# A nanobody against a helical face of an acyl carrier protein

The target is an acyl carrier protein from Rhodospirillales: MGESEGRTVCEAKEADAVSRSVEGVANWMHLFRWIVKLIRDEYGVDEKILVRTAILETDCGLSIEQVEEVLDIIAESFDIRFPAGTLDEVVKLEELCMLAAWLKGLFKRPEFLSDGYGEACRSLNAAAA

The starting binder is a nanobody, numbered sequentially along its chain: QVQLQESGGGLVQPGGSLRLSCAASGFHLEYYRMSWVRQAPGEGREWVSSINPSGSSTYYADSVKGRFTIARDNVKNTLYLLMDSLKSDDTAVYYCARQRPLGPGSYLSWGQGTQVTVSS

Computed backbone of the complex, before any changes:
Amino acid sequence: MGESEGRTVCEAKEADAVSRSVEGVANWMHLFRWIVKLIRDEYGVDEKILVRTAILETDCGLSIEQVEEVLDIIAESFDIRFPAGTLDEVVKLEELCMLAAWLKGLFKRPEFLSDGYGEACRSLNAAAA
Amino acid sequence: QVQLQESGGGLVQPGGSLRLSCAASGFHLEYYRMSWVRQAPGEGREWVSSINPSGSSTYYADSVKGRFTIARDNVKNTLYLLMDSLKSDDTAVYYCARQRPLGPGSYLSWGQGTQVTVSS
């Protein structure tokens, strides 16, 4: 049965399904791509806007409530927890990714975090160094 | 653009079975907590069952535990409720609901509902 001909369409569907899975997210770059796909797919943001320095609320056009939904999805998907006050610390897409990666144990602690917030992160997340 | 559409309700005799479906569009089920909630005539809405985004955890109200099974097919973007050993007390409109994956039970969107009637 046309296994070779179905590959392109099947690969696109299978790749899309695999890209939503957290399986294989092993570093900062994988996590960044995962988050870009989340925002693109669930909120309709043009992928060309989703550069590292994009400001989540203004450049990406996400309301505060939508950013909180993104945090919830990331937290549940990667089994991490964001303390209260995350939106006081995170403004840009790269900052969100750096923070999530640190909490998952895939990246060093970001320098932009306030000391109090950083300590709250450590108390909630076993993998954060 | 977010839509939830339930189907599979109907009239069934006590002890019977039904499978409810909830087709989702405009979002991907696997990112959200998904729930079934029912409303019997003249009553408020009663939570029935939930499934976590990963699908690893399922939860049931005591009144349906052991008889109902929540399931999800991420490829079809469809939520299911498999109902066995139905009783007259299960008569209600059943709603599919999307929730934030964490935090208090804030419902983000609802389907239109499908009627389940258990009657001899």

The site is mostly helical. Target residues Trp34, Leu38 and Ile73 form a hydrophobic patch, bordered by Arg20, Lys37, Asp41 and Glu42 and by an acidic stretch from Glu68 to Glu76. At the outset, the binder's CDR1 lies over the patch, CDR3 follows the acidic stretch, and CDR2 reaches Glu76. All structures and binding effects here are computed, not measured. Each variant is built on the best design so far, called the template.

## The patch and its charged rim

With Y31Q, P53R and R100N together, predicted binding comes out far weaker than for the starting template. In that template, binder Tyr31 covers the patch, Pro53 rests against target Glu76, and binder Arg100 forms salt bridges with target Glu68 and Asp72. The variant cannot be placed reliably. Losing both an aromatic ring and those bridges is a plausible cause, but the mutations' effects cannot be separated.

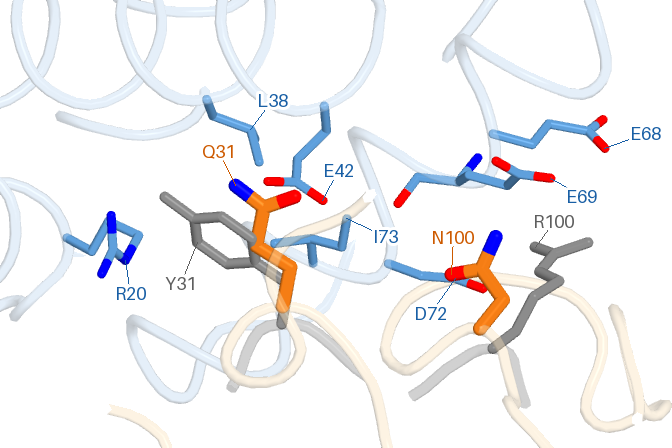
Y31Q and R100N on the template's pose, with old side chains gray, new ones orange, and target residues including Leu38, Glu68, Asp72 and Ile73 blue. Each close-up shows one of several predicted models, with close polar atoms joined by dashes; some don't hold up in repeat predictions, and the text doesn't count them.

Introducing R100K alone decreases the predicted affinity. The charge survives, yet no dependable pose emerges. Arginine's broad guanidinium group may span target Glu68 and Asp72 in a way that lysine's amine cannot.

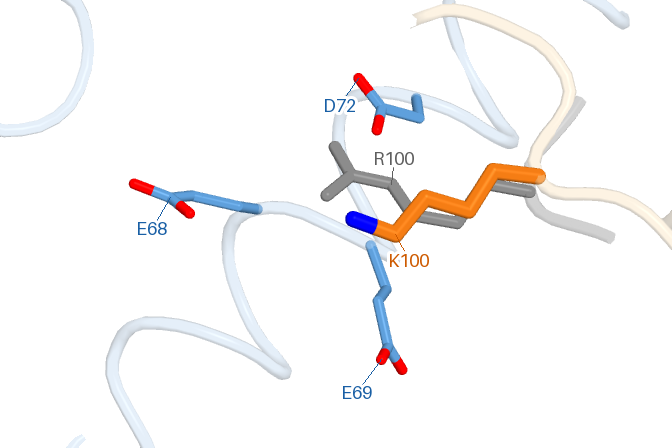
R100K beside target Glu68, Glu69 and Asp72.

For E30M, the prediction is better binding. Binder Glu30 forms a salt bridge with target Arg20, and methionine gives this up while still lying against the arginine. Exposed salt bridges often earn little once the cost of shedding water is paid, and a nonpolar chain may better suit this largely acidic site. Met30 joins the template.

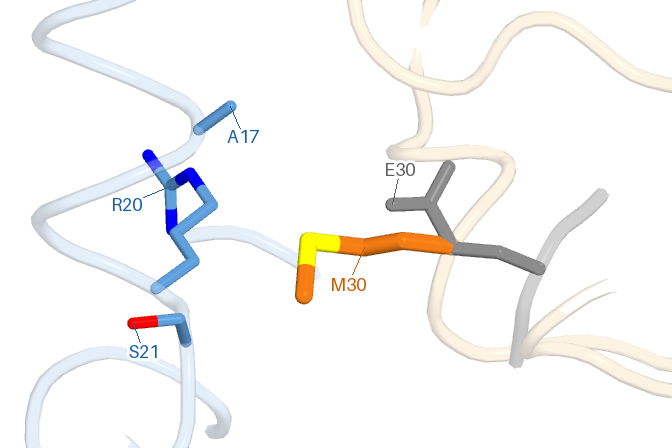
E30M with target Ala17, Arg20 and Ser21.

## The CDR1 ring and the CDR3 tip

The variant combining Y31F, L102G and G103R is expected to associate far less readily than the template. The pose shifts, and binder Phe31 stays on the patch but exchanges target Arg20 for Lys37. Binder Leu102 lies against target Asp72, Ala75, Glu76 and Arg81, whereas glycine only grazes Glu76, and the new Arg103 finds no lasting partner. Binder Arg100 gains a salt bridge to target Glu69, but binder His28 loses a hydrogen bond to target Glu42, and binder Tyr32 leaves target Ile73. The losses presumably outweigh the gain.

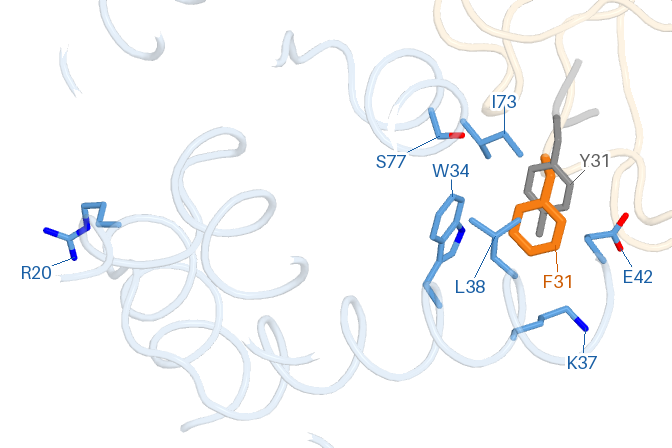
Y31F in this combination, among target Arg20, Trp34, Lys37, Leu38, Glu42 and Ile73.

Versus the template, Y31F alone is predicted to be much the weaker binder. Only a hydroxyl is removed from the ring covering the patch, yet the model no longer settles on a pose. Binder Tyr31 shows no hydrogen bond to the target, so its contacts do not explain so large a drop.

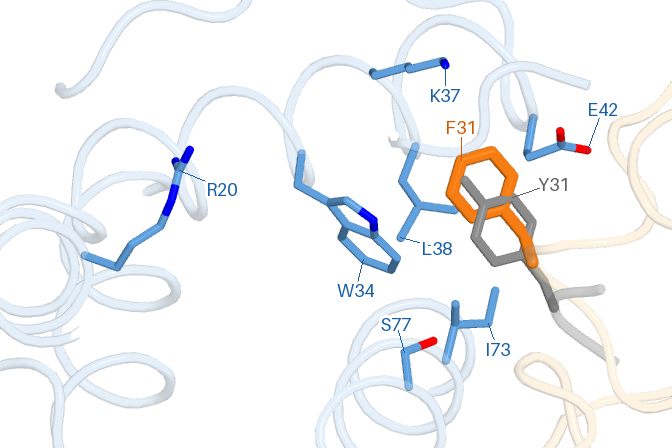
Y31F alone, near target Arg20, Trp34, Leu38, Glu42 and Ile73.

With Y31F, R33A and L102G, computed binding comes out stronger than for the template. The binder resettles with Phe31 against target Trp34, Lys37, Leu38, Glu42 and Ile73. Its Gly102 backbone hydrogen-bonds to target Glu76, which Ala33 also brushes, whereas Arg33 had no stable contact. Binder Met30 now reaches target Trp34 and Lys37, and binder His28 trades a hydrogen bond with target Glu42 for one with Asp41. Meanwhile, binder Arg100 stops packing against target Glu68 and Glu69.

Removing bulk at positions 33 and 102 may permit a fit that suits phenylalanine, although neither mutation is tested alone. All three are carried forward.

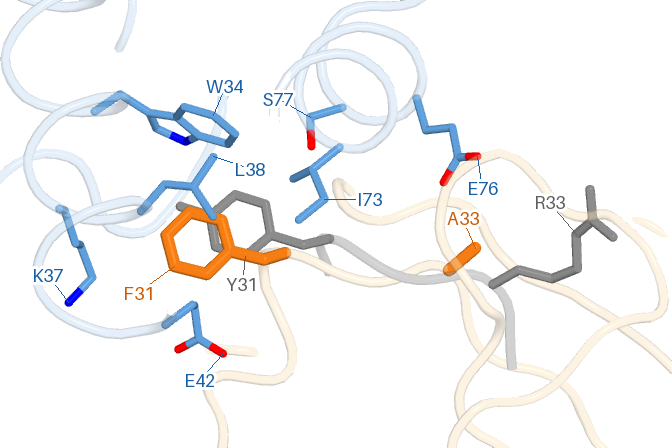
Y31F and R33A facing target Trp34, Lys37, Leu38, Ile73 and Glu76.

## Neighbouring loop positions

Introducing L29M leaves the predicted affinity about unchanged. Neither side chain engages the target consistently, which probably explains why this conservative swap is tolerated. The template keeps Leu29.

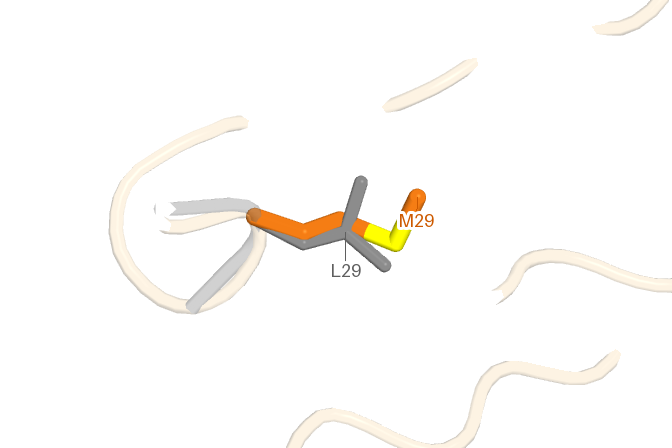
L29M, with no target residue near enough to draw.

For L29M, P101S and G102R together, the prediction is far worse binding. In the template, Pro101 sits against target Asp72 and Ile73, and the Gly102 backbone bonds to target Glu76. The variant has no trustworthy pose. Since L29M alone is neutral, suspicion falls on the CDR3 pair: proline restricts the backbone, glycine allows unusual angles, and replacing both could reshape the loop.

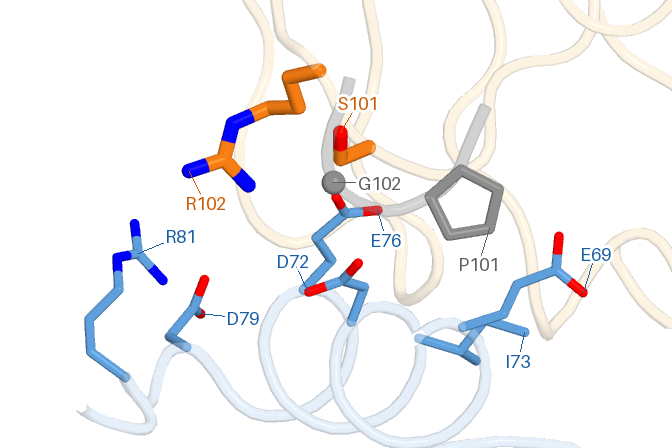
G102R and P101S on the template's pose, beside target Glu69, Asp72, Ile73 and Glu76.

The G103R variant is expected to associate more readily than the template. Like the glycine it replaces, the arginine only skims target Glu76, so direct contacts do not account for the gain. Longer-range attraction to the acidic surface is possible, though the same mutation did not rescue the earlier combination containing it. Arg103 enters the template.

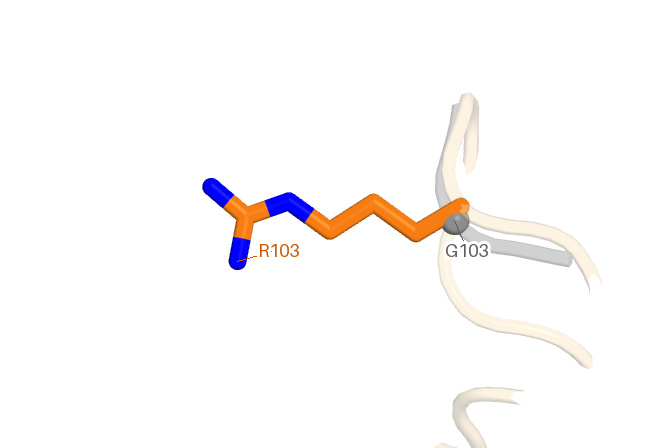
G103R, with no target residue within drawing distance.

## The centre and edges of the interface

Versus this template, the reversion F31Y is predicted to be the weaker binder. Tyrosine still covers the patch, but the pose moves and binder residues 30 and 31 both lose target Lys37. In CDR2, Pro53 and Ser54 come away from target Ser77 and Val22, respectively. The preferred ring apparently depends on its surroundings, with tyrosine suiting the earlier loops and phenylalanine these.

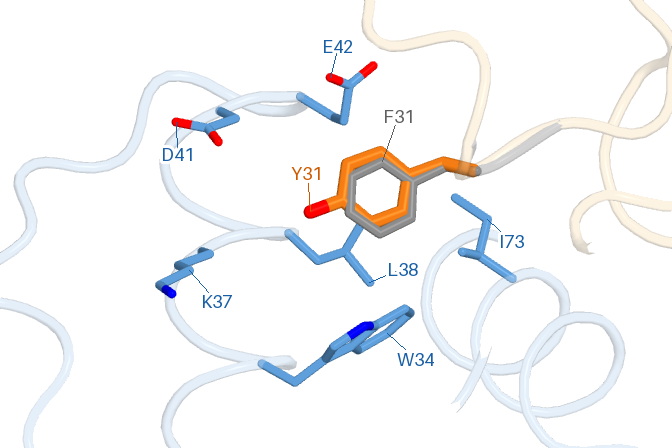
F31Y, with the old binder overlaid on the new pose, among target Trp34, Lys37, Leu38, Asp41 and Ile73.

With S54D, modelled binding comes out weaker than for the template. Aspartate keeps serine's contact with target Val22 but brings a negative charge close to target Glu23, so repulsion is the likely cost.

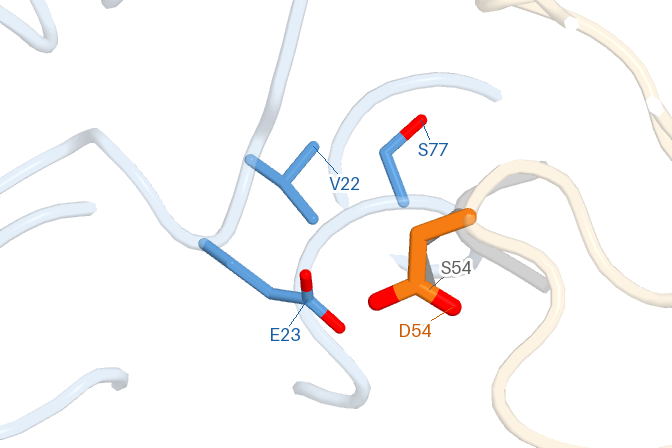
S54D near target Val22, Glu23 and Ser77.

Introducing H28K sharply decreases the predicted affinity. Binder His28 nestles against target Lys37, Asp41 and Glu42, with a hydrogen bond to Asp41 and a backbone hydrogen bond to Glu42. Lysine might seem a natural partner for those acids, yet it yields no reliable pose. The ring's shape and bonding geometry probably matter more than charge, and target Lys37 could repel another lysine.

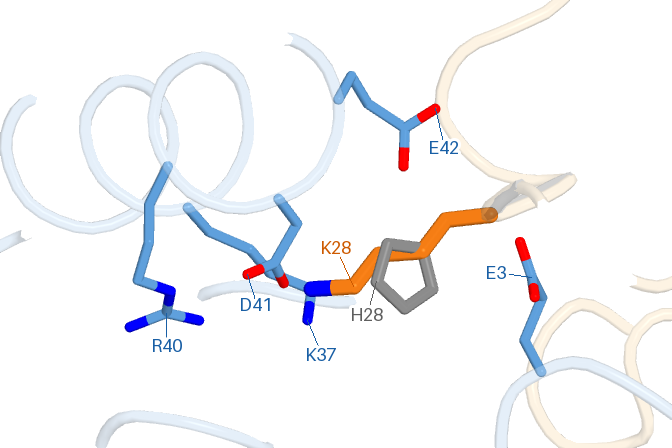
H28K on the template's pose, with target Lys37, Arg40, Asp41 and Glu42.

For P101R, the prediction is far worse binding. Binder Pro101 rests on target Ile73, and with arginine the binder's placement becomes uncertain. Despite the acids nearby, this position seems to need a compact residue that holds the loop's shape.

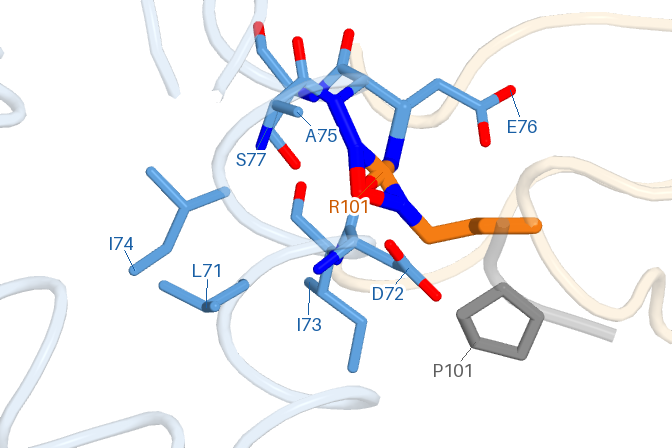
P101R against the target segment from Leu71 to Ser77.

The variant carrying F31Y, Q99H and P101S is expected to associate far less readily than the template. Binder Tyr31 gains hydrogen bonds to target Asp41 and the Leu38 backbone, binder Ser101 touches target Asp72 as well as Ile73, and position 99 remains without a steady partner. But the pose shifts: binder His28 switches its hydrogen bond from target Asp41 back to Glu42, and binder Met30 loses target Trp34 and Lys37. The new hydrogen bonds apparently do not repay the disrupted packing, though no single mutation can take all the blame.

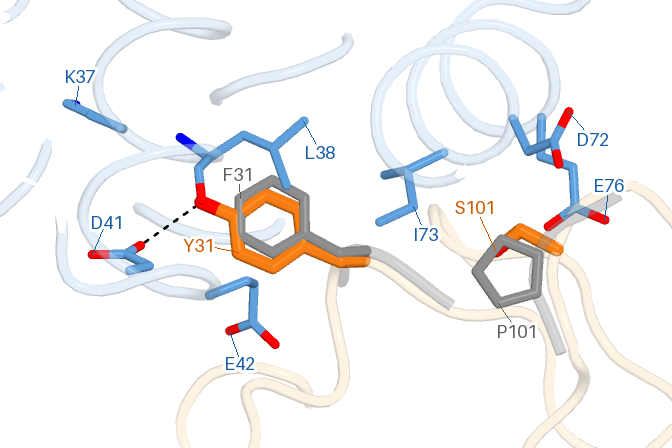
F31Y and P101S with target Leu38, Asp41, Glu42, Asp72 and Ile73.

Versus the template, F27R is predicted to be the weaker binder. Binder Phe27 hardly reaches target Glu42, whereas arginine forms a salt bridge with it and a hydrogen bond to its backbone. However, the neighbouring His28 loses its own packing and backbone hydrogen bond with Glu42. The new interaction seems to displace a more valuable one, and the template keeps Phe27.

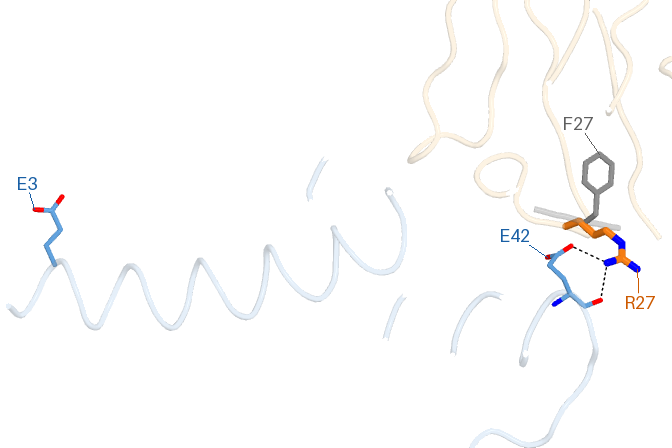
F27R near target Glu3 and Glu42.

## What the target wants

The best design carries E30M, Y31F, R33A, L102G and G103R, and is predicted to bind far better than the start, with a confidently modelled interface: QVQLQESGGGLVQPGGSLRLSCAASGFHLMFYAMSWVRQAPGEGREWVSSINPSGSSTYYADSVKGRFTIARDNVKNTLYLLMDSLKSDDTAVYYCARQRPGRPGSYLSWGQGTQVTVSS

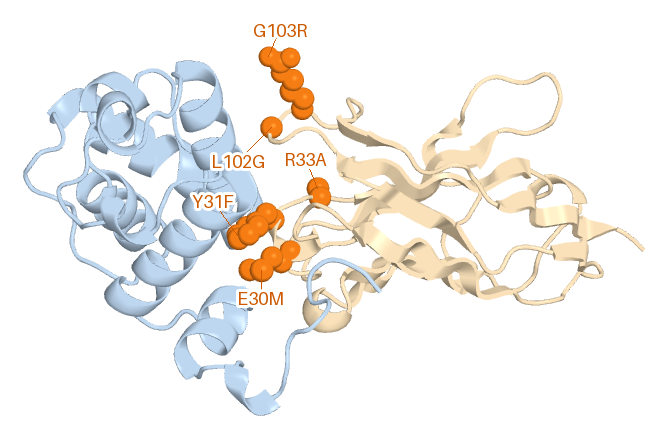
The whole final complex, with the target pale blue, the binder pale orange, and side chains that differ from the start as orange spheres.

The predictions favor an interface centred on CDR1. Binder position 31 wants an aromatic ring on the target's Trp34, Leu38 and Ile73, with phenylalanine preferred once Ala33 and Gly102 accompany it. Beside it, flexible, nonpolar Met30 lies along target Arg20, Trp34 and Lys37, while binder His28 and Tyr32 supply hydrogen bonds to the target's Asp41 and Glu42 edge.

In CDR3, the predictions favor compact Pro101 on target Ile73, a glycine at 102 whose backbone meets target Glu76, and arginine at 103. Arginine also beats lysine at 100 in the starting design, although its salt bridges do not feature in the final interface. CDR2's small Pro53 and Ser54 cover the target's Glu76, Ser77 and Val22.

The models argue against a negative charge at 54, long basic side chains at 28 or 101, and an arginine at 27 that competes with His28. An acidic target does not reward positive charge everywhere, and a new polar contact has to be weighed against whatever it displaces.